Design review of a minibinder for a moss Fe2OG dioxygenase domain

This site on the Fe2OG dioxygenase domain-containing protein of Physcomitrium patens is largely hydrophobic, spread over strands, helices and loops. A binder has to cover those side chains while finding hydrogen-bond partners for the backbone and polar groups among them.

Target sequence: MRFNFYPTCPCSDKVWGLIAHRDPCMLTILQQDSVGGLQIQTNGQWLGVATVPFSLVVNVGDMLKAMSNGRFQSMLHRVVTNSSKQRLSMAYFCNTTSDAMIGVAPALITKDRPAEYRPFGYAEYSCMPFHPSDLTSIHEYRPHRLDSYKIMPTDSVSE

The starting 87-residue minibinder: SAELIVFDFDPDDTRFKIFFYVDGDDVYLVIEIEKDGNKFIIVLEYEEDDEDAGFAEIIPDPDDDFTEFLSKDGKEFDVNDLKLPLS

The two are predicted to dock like this:
Amino acid sequence: MRFNFYPTCPCSDKVWGLIAHRDPCMLTILQQDSVGGLQIQTNGQWLGVATVPFSLVVNVGDMLKAMSNGRFQSMLHRVVTNSSKQRLSMAYFCNTTSDAMIGVAPALITKDRPAEYRPFGYAEYSCMPFHPSDLTSIHEYRPHRLDSYKIMPTDSVSE
Amino acid sequence: SAELIVFDFDPDDTRFKIFFYVDGDDVYLVIEIEKDGNKFIIVLEYEEDDEDAGFAEIIPDPDDDFTEFLSKDGKEFDVNDLKLPLS
Repeated sequence: MRFNFYPTCPCSDKVWGLIAHRDPCMLTILQQDSVGGLQIQTNGQWLGVATVPFSLVVNVGDMLKAMSNGRFQSMLHRVVTNSSKQRLSMAYFCNTTSDAMIGVAPALITKDRPAEYRPFGYAEYSCMPFHPSDLTSIHEYRPHRLDSYKIMPTDSVSE
Repeated sequence: SAELIVFDFDPDDTRFKIFFYVDGDDVYLVIEIEKDGNKFIIVLEYEEDDEDAGFAEIIPDPDDDFTEFLSKDGKEFDVNDLKLPLS
């Protein structure tokens, strides 16, 4: 499958929030300074992302996770600091157009790997309000909003 | 010379092409970025049950005019070997 899109970058001098979140976009490309503080969650644990000179941090957003049929993960991440110093990061958020339809890439749909997500509009997803149960505190994991678009397996039409 | 290209928000100067390349059970996410005559290709490889298979920290090769970035393992990957569609 091929898709065409025109990314928009809402980038300013801020890349990540202090509250744990996943990116709703297609892709994020970030360059950190030596201060760092970026953490990702894997296997239920928070791991610091090293501040390697000249490195680029690349992470998949919710849209590419859906398009990949869940093969590439949209990881939970946050910024943790011990100071009041502003983060000195530069980021590019790659988004699709607002009228784009997001769906599992056809080449990634097979008999052994059926589509996990129903198709949806990016405008619909990006404008979807947080469910009140999704916000428990600023220090807690945010639910994965993409899960509301999952296709439930059907064993029988009789139920 | 070593040069780090910082991605700026400027849709007129930056072109993106993002696609999946599928070879049997192998799946790659390919990201082609062109800005001001510089090209970058980032390839993320899918690995079964890898919880961070959408995250990579990539160190650009300063000796390369056309930079290919690899998955989180730091392996250099030439996308031309994948017989990818024309951009």

At the start, the binder's fifth strand pairs with the target backbone from Leu56 to Val60, while its second to fourth strands cover target residues including Leu27, Leu64 and Phe72. All structures and binding outcomes here are computed predictions, with no experimental measurement behind them. Each design edits the working design, meaning the best binder so far.

Design 1. Ile42→Ser with Phe55→Leu is predicted to weaken binding. Ser42 loses the contact with target Val58. On the fifth strand, Phe55 reaches target Ile40, Val49, Val57 and Met75, whereas leucine keeps only Val57, and the binder shifts. Thinner hydrophobic coverage is a plausible cause, and the edits are dropped.

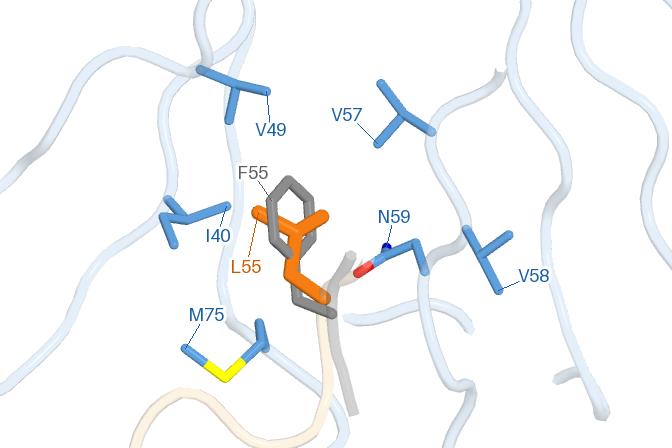
Phe55→Leu beside target Ile40, Val49, Val57 and Met75, with the old side chain gray, the new one orange and target residues blue. In every panel, a dashed line is a polar contact in that particular model; the text counts only contacts that most of the models share.

Design 2. Asp8→Gln, Val27→Pro and Gly54→Glu are expected to hurt greatly. The complex cannot be modelled reliably, so the new contacts are unknown. Val27 normally rests against target Arg71 and Leu108, and Gly54 pairs with the target's Val60 backbone. Proline may disrupt the third strand, though its effect is not isolated. None is kept.

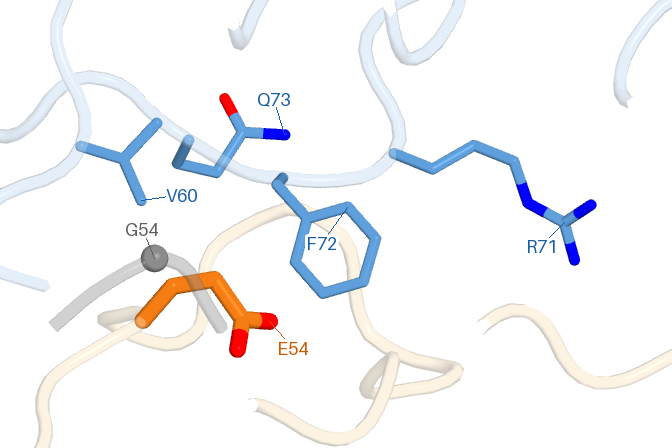
Gly54→Glu with target Val60, Arg71, Phe72 and Gln73.

Design 3. The combination of Phe20→Met, Tyr46→Trp and Ile58→Tyr is computed to be unfavorable. Met20, on the second strand, gives up target Leu64, Phe72 and Ala105. Trp46 trades a hydrogen bond to target Arg113 for one to the Arg71 backbone, while Tyr58 preserves strand pairing. Losing the Phe20 ring may be the main cost, and the starting design stays.

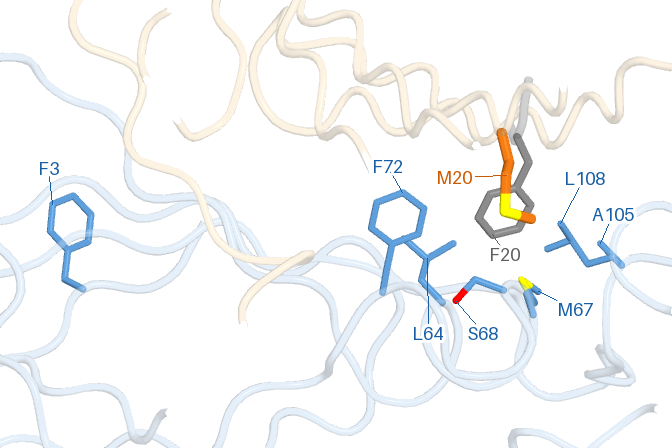
Phe20→Met among target Leu64, Met67, Phe72 and Leu108.

Design 4. Val6→Ala and Leu29→Ile are predicted to be tolerated, with little change. Ile29, on the third strand, meets target Leu64 and Phe72 as leucine does, suggesting that either aliphatic shape fits. Ala6 only grazes target Met26. Neither edit is adopted.

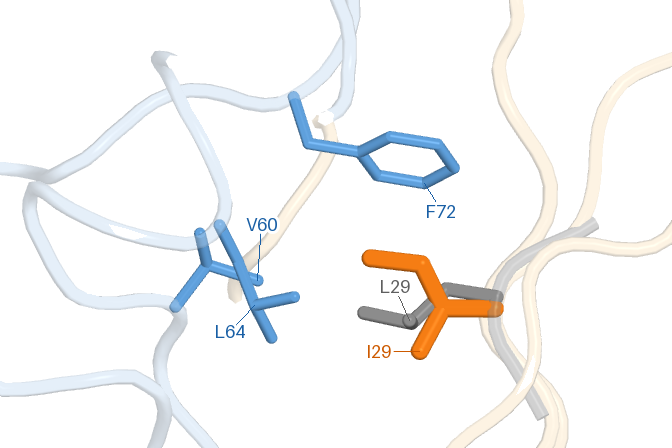
Leu29→Ile near target Val60, Leu64 and Phe72.

Design 5. Leu4→Ile, Val6→His and Glu57→Leu are expected to leave affinity about the same. The first two merely brush the target's N-terminus. Leu57 loses glutamate's hydrogen bond to target Ser55, which therefore seems dispensable. The working design is unchanged.

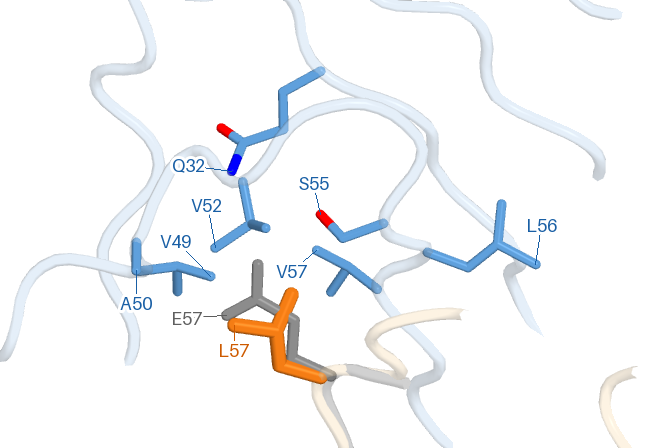
Glu57→Leu alongside target Val52, Ser55 and Val57.

Design 6. Glu48→Gln, Ala53→Phe and Ile59→Phe are predicted to be severely damaging. Among these loop residues, Gln48 and Phe53 make no firm contact, while Phe59 adds target Ser55 to Val52. Elsewhere, contacts with target Asn43, Val57 and Met75 disappear. These changes do not readily explain so large a penalty. The set is discarded.

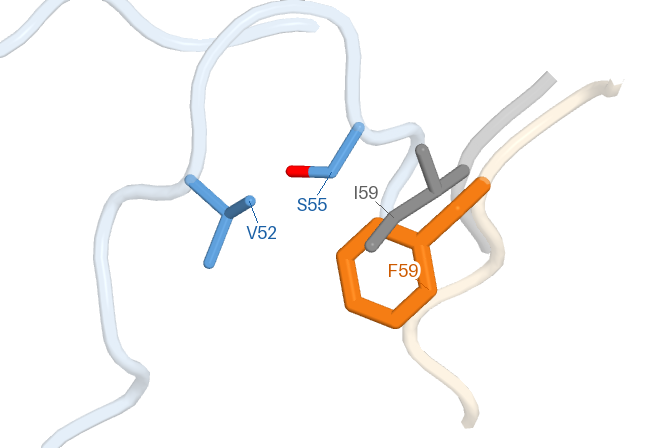
Ile59→Phe next to target Val52 and Ser55.

Design 7. Asp12→Glu, Phe16→Val and Ile58→Val are predicted to strengthen binding. Val16, on the second strand, keeps target Tyr92 but releases Ile29 and Cys94. Binder Val58 retains the backbone bond to target Leu56, and Glu12 has no stable partner. The binder shifts, so smaller side chains may let it settle better, though the contacts show no clear cause. All three enter the working design.

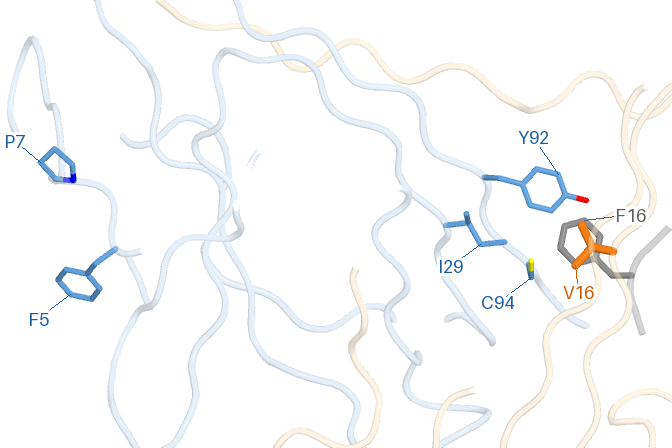
Phe16→Val with target Ile29, Tyr92 and Cys94.

Design 8. Leu4→Tyr, Val6→Ile and Tyr46→Leu are expected to reduce affinity sharply. Leu46 still touches target Arg71 but loses Phe72 and the hydrogen bond to Arg113, which a leucine side chain cannot make. The binder moves, and its Leu44 also leaves target Phe72. With positions 4 and 6 making no lasting contact, the lost tyrosine is the likeliest cause. Nothing carries forward.

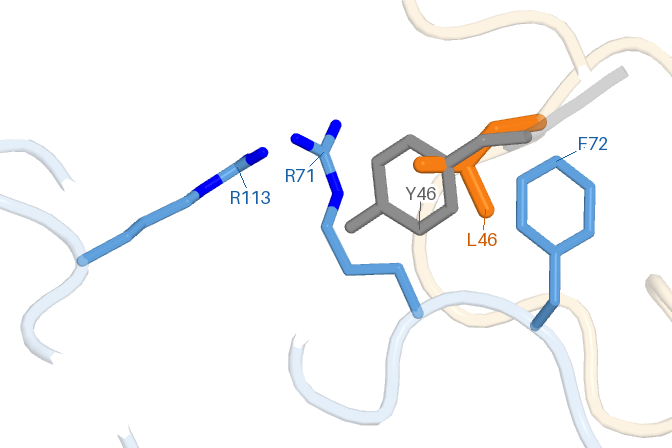
Tyr46→Leu beside target Arg71, Phe72 and Arg113.

Design 9. Together, Val6→Ile, Phe7→Tyr and Val79→Phe are computed to be unfavorable. The edited first strand gains target Met26 and Met67, but loop position 79 loses target Leu64. As the binder repositions, contacts with target Val52 and Ser55 also go. The losses apparently outweigh the gains, and the edits are dropped.

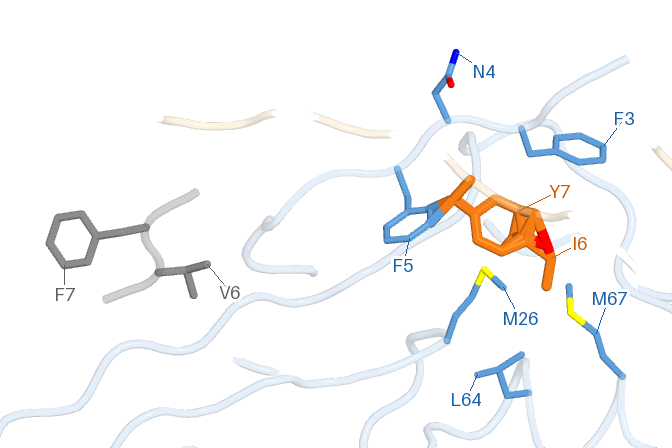
Phe7→Tyr and Val6→Ile near target Met26, Leu64 and Met67, with the old binder overlaid on the new pose.

Design 10. Ile5→Val, Glu45→Leu and Phe55→Leu are expected to hurt. In a shifted complex, Val5 gains target Ala105 and Leu45 stays peripheral. Leu55 touches target Val57 and Asn59 but misses Ile40, as in design 1, suggesting that leucine fits this patch poorly. The working design stands.

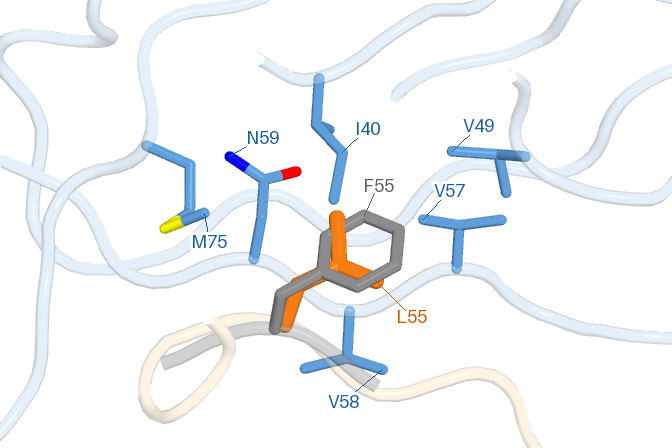
Phe55→Leu among target Ile40, Val49, Val57 and Asn59.

Design 11. Phe20→Trp, Ile31→Val and Ile42→Gln are predicted to weaken binding greatly. Trp20 and Val31 keep the same partners, while Gln42 loses target Val58. The binder shifts, and its Ala53 loses a backbone bond to target Gln73. The bulkier indole may displace the sheet, although no edit is tested alone. All are discarded.

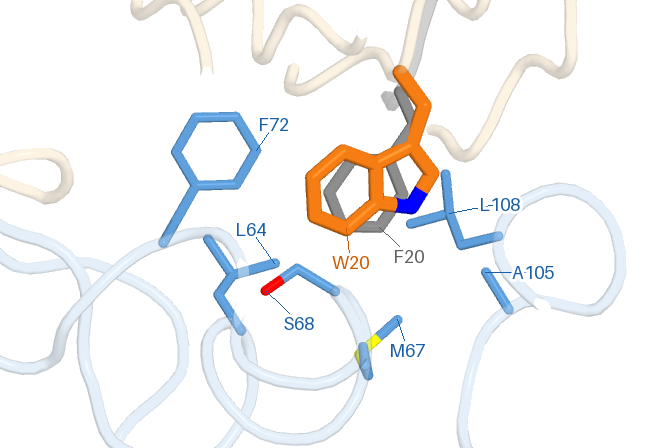
Phe20→Trp with target Leu64, Met67, Phe72 and Leu108.

Design 12. Ile42→Ala, Ala53→Asn and Glu57→Gln are expected to enhance affinity. Asn53 hydrogen-bonds to the target backbone at Arg71 as well as Gln73, and lies against Phe72. Gln57 keeps its bond to target Ser55 and adds one to the Ala50 backbone. Amides can donate to backbone carbonyls, which may explain the gain. Ala42 loses target Val58, so that loss alone probably does not explain designs 1 and 11. All three edits are kept.

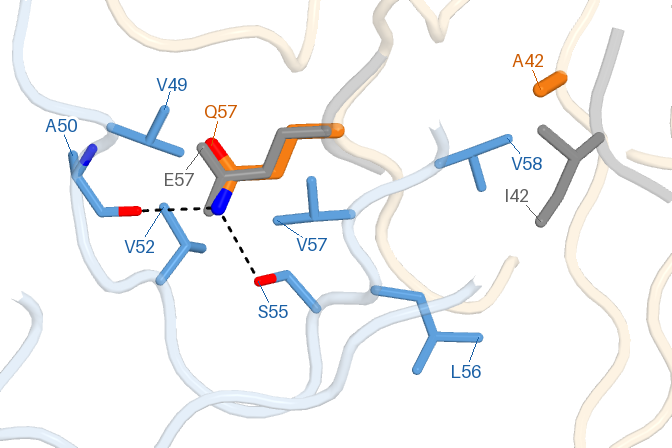
Glu57→Gln and Ile42→Ala beside target Ala50, Ser55, Val57 and Val58.

Design 13. Phe7→Tyr, Ile33→Val and Leu86→Phe are predicted to be damaging. Tyr7 exchanges target Thr96 for Cys94 and Asn95, bonding to the latter's backbone. Val33 retains target Ile29 and Leu56, and Phe86 stays off the interface. The contacts leave the decline unexplained, and the edits are set aside.

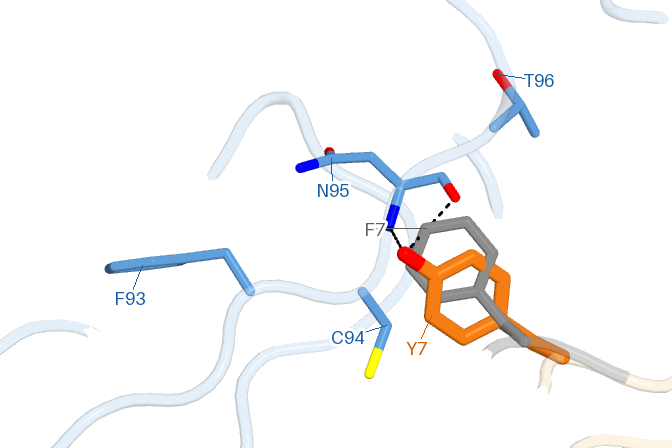
Phe7→Tyr near target Cys94, Asn95 and Thr96.

Design 14. With Glu3→Phe, Ile33→Val and Leu84→Ile, binding is predicted to weaken. Neither Phe3 nor Ile84 engages the target, and the binder shifts. The shorter Val33 holds target Ile29 but loses Leu56, a loss absent from design 13 and so a partial explanation at most. None is adopted.

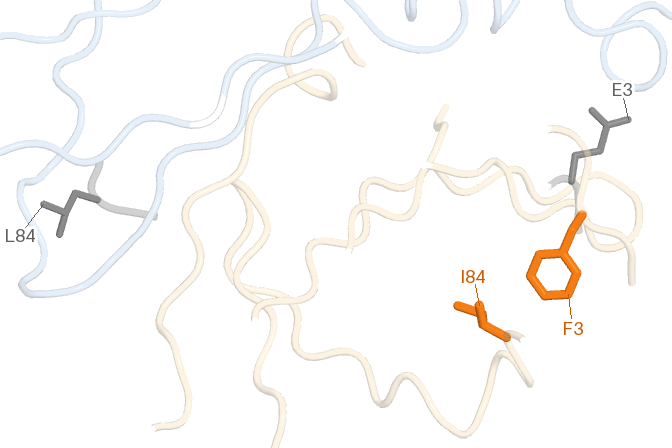
Glu3→Phe and Leu84→Ile, with the old binder overlaid on the new pose and no target residue near enough to draw.

Design 15. Phe7→Leu plus Gly54→Glu is expected to reduce affinity. Leu7 loses target Thr96. Glu54 keeps the backbone bond to target Val60 and adds packing there and on Phe72 and Gln73. However, binder Asp52 loses target Met75, and binder Asn53 loses target Arg71 and Phe72, suggesting that glutamate crowds its loop neighbors. Both edits are dropped.

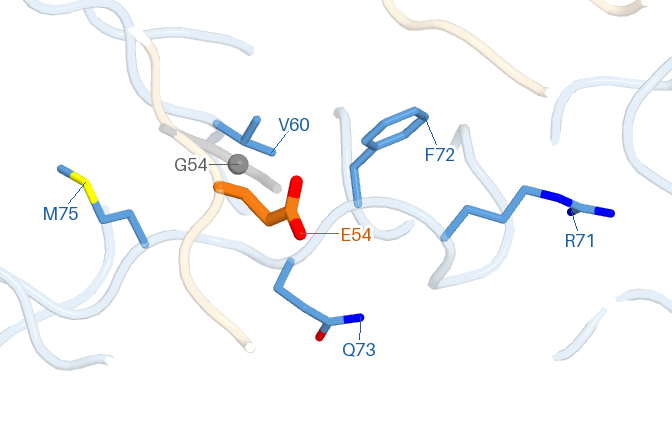
Gly54→Glu among target Val60, Phe72, Gln73 and Met75.

Design 16. Pro11→Ser with Phe55→Ile is computed to be favorable. Ser11 has no stable target partner. Ile55 keeps target Ile40 and Val57 and exchanges Val49 for Asn59 and Met75. The binder shifts, bringing its first strand onto target Ala107 and Met67. Beta-branched isoleucine suits a strand and reaches target Ile40 where leucine does not, which may contribute. Both edits carry forward.

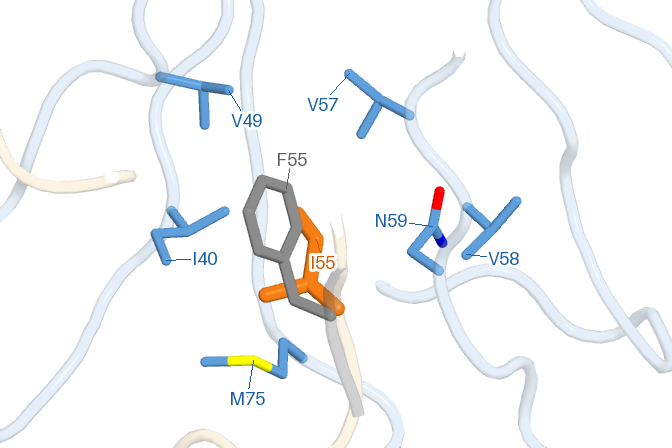
Phe55→Ile beside target Ile40, Val57, Asn59 and Met75.

Design 16 is the best overall, combining its edits with those of designs 7 and 12. Its interface is modelled with confidence, and it is predicted to bind far better than the start.

Final sequence: SAELIVFDFDSEDTRVKIFFYVDGDDVYLVIEIEKDGNKFIAVLEYEEDDEDNGIAQVIPDPDDDFTEFLSKDGKEFDVNDLKLPLS

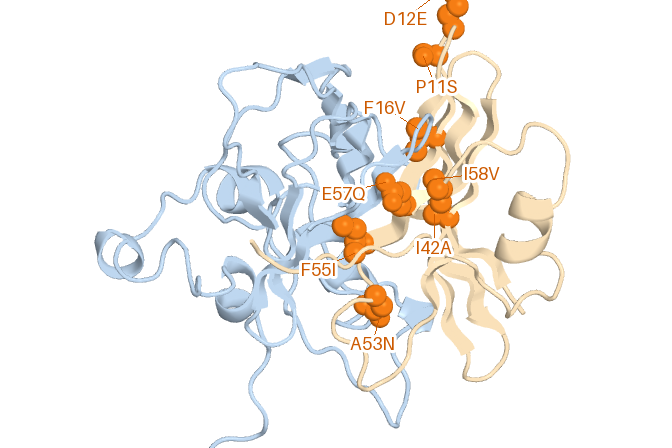
The whole final complex, with the target pale blue, the binder pale orange and side chains that differ from the start as orange spheres.

The predictions favor a binder that pairs its backbone at positions 54, 56 and 58 with target Val60, Val58 and Leu56, and lays a hydrophobic sheet over target Leu27, Leu64 and Phe72. Binder Ile18, Phe20, Val27, Ile31 and either leucine or isoleucine at 29 supply that face, with Tyr46 offering a ring and a hydrogen bond beside target Arg71 and Arg113. Because edits come in groups, individual preferences are inferences. On the binder, they point to valine at 16 and 58, isoleucine at 33 and 55, phenylalanine at 7, glycine at 54, and amides at 53 and 57 that reach the target backbone. The predictions argue against replacing Phe20 or Tyr46, and against proline at 27, glutamate at 54 or leucine at 55.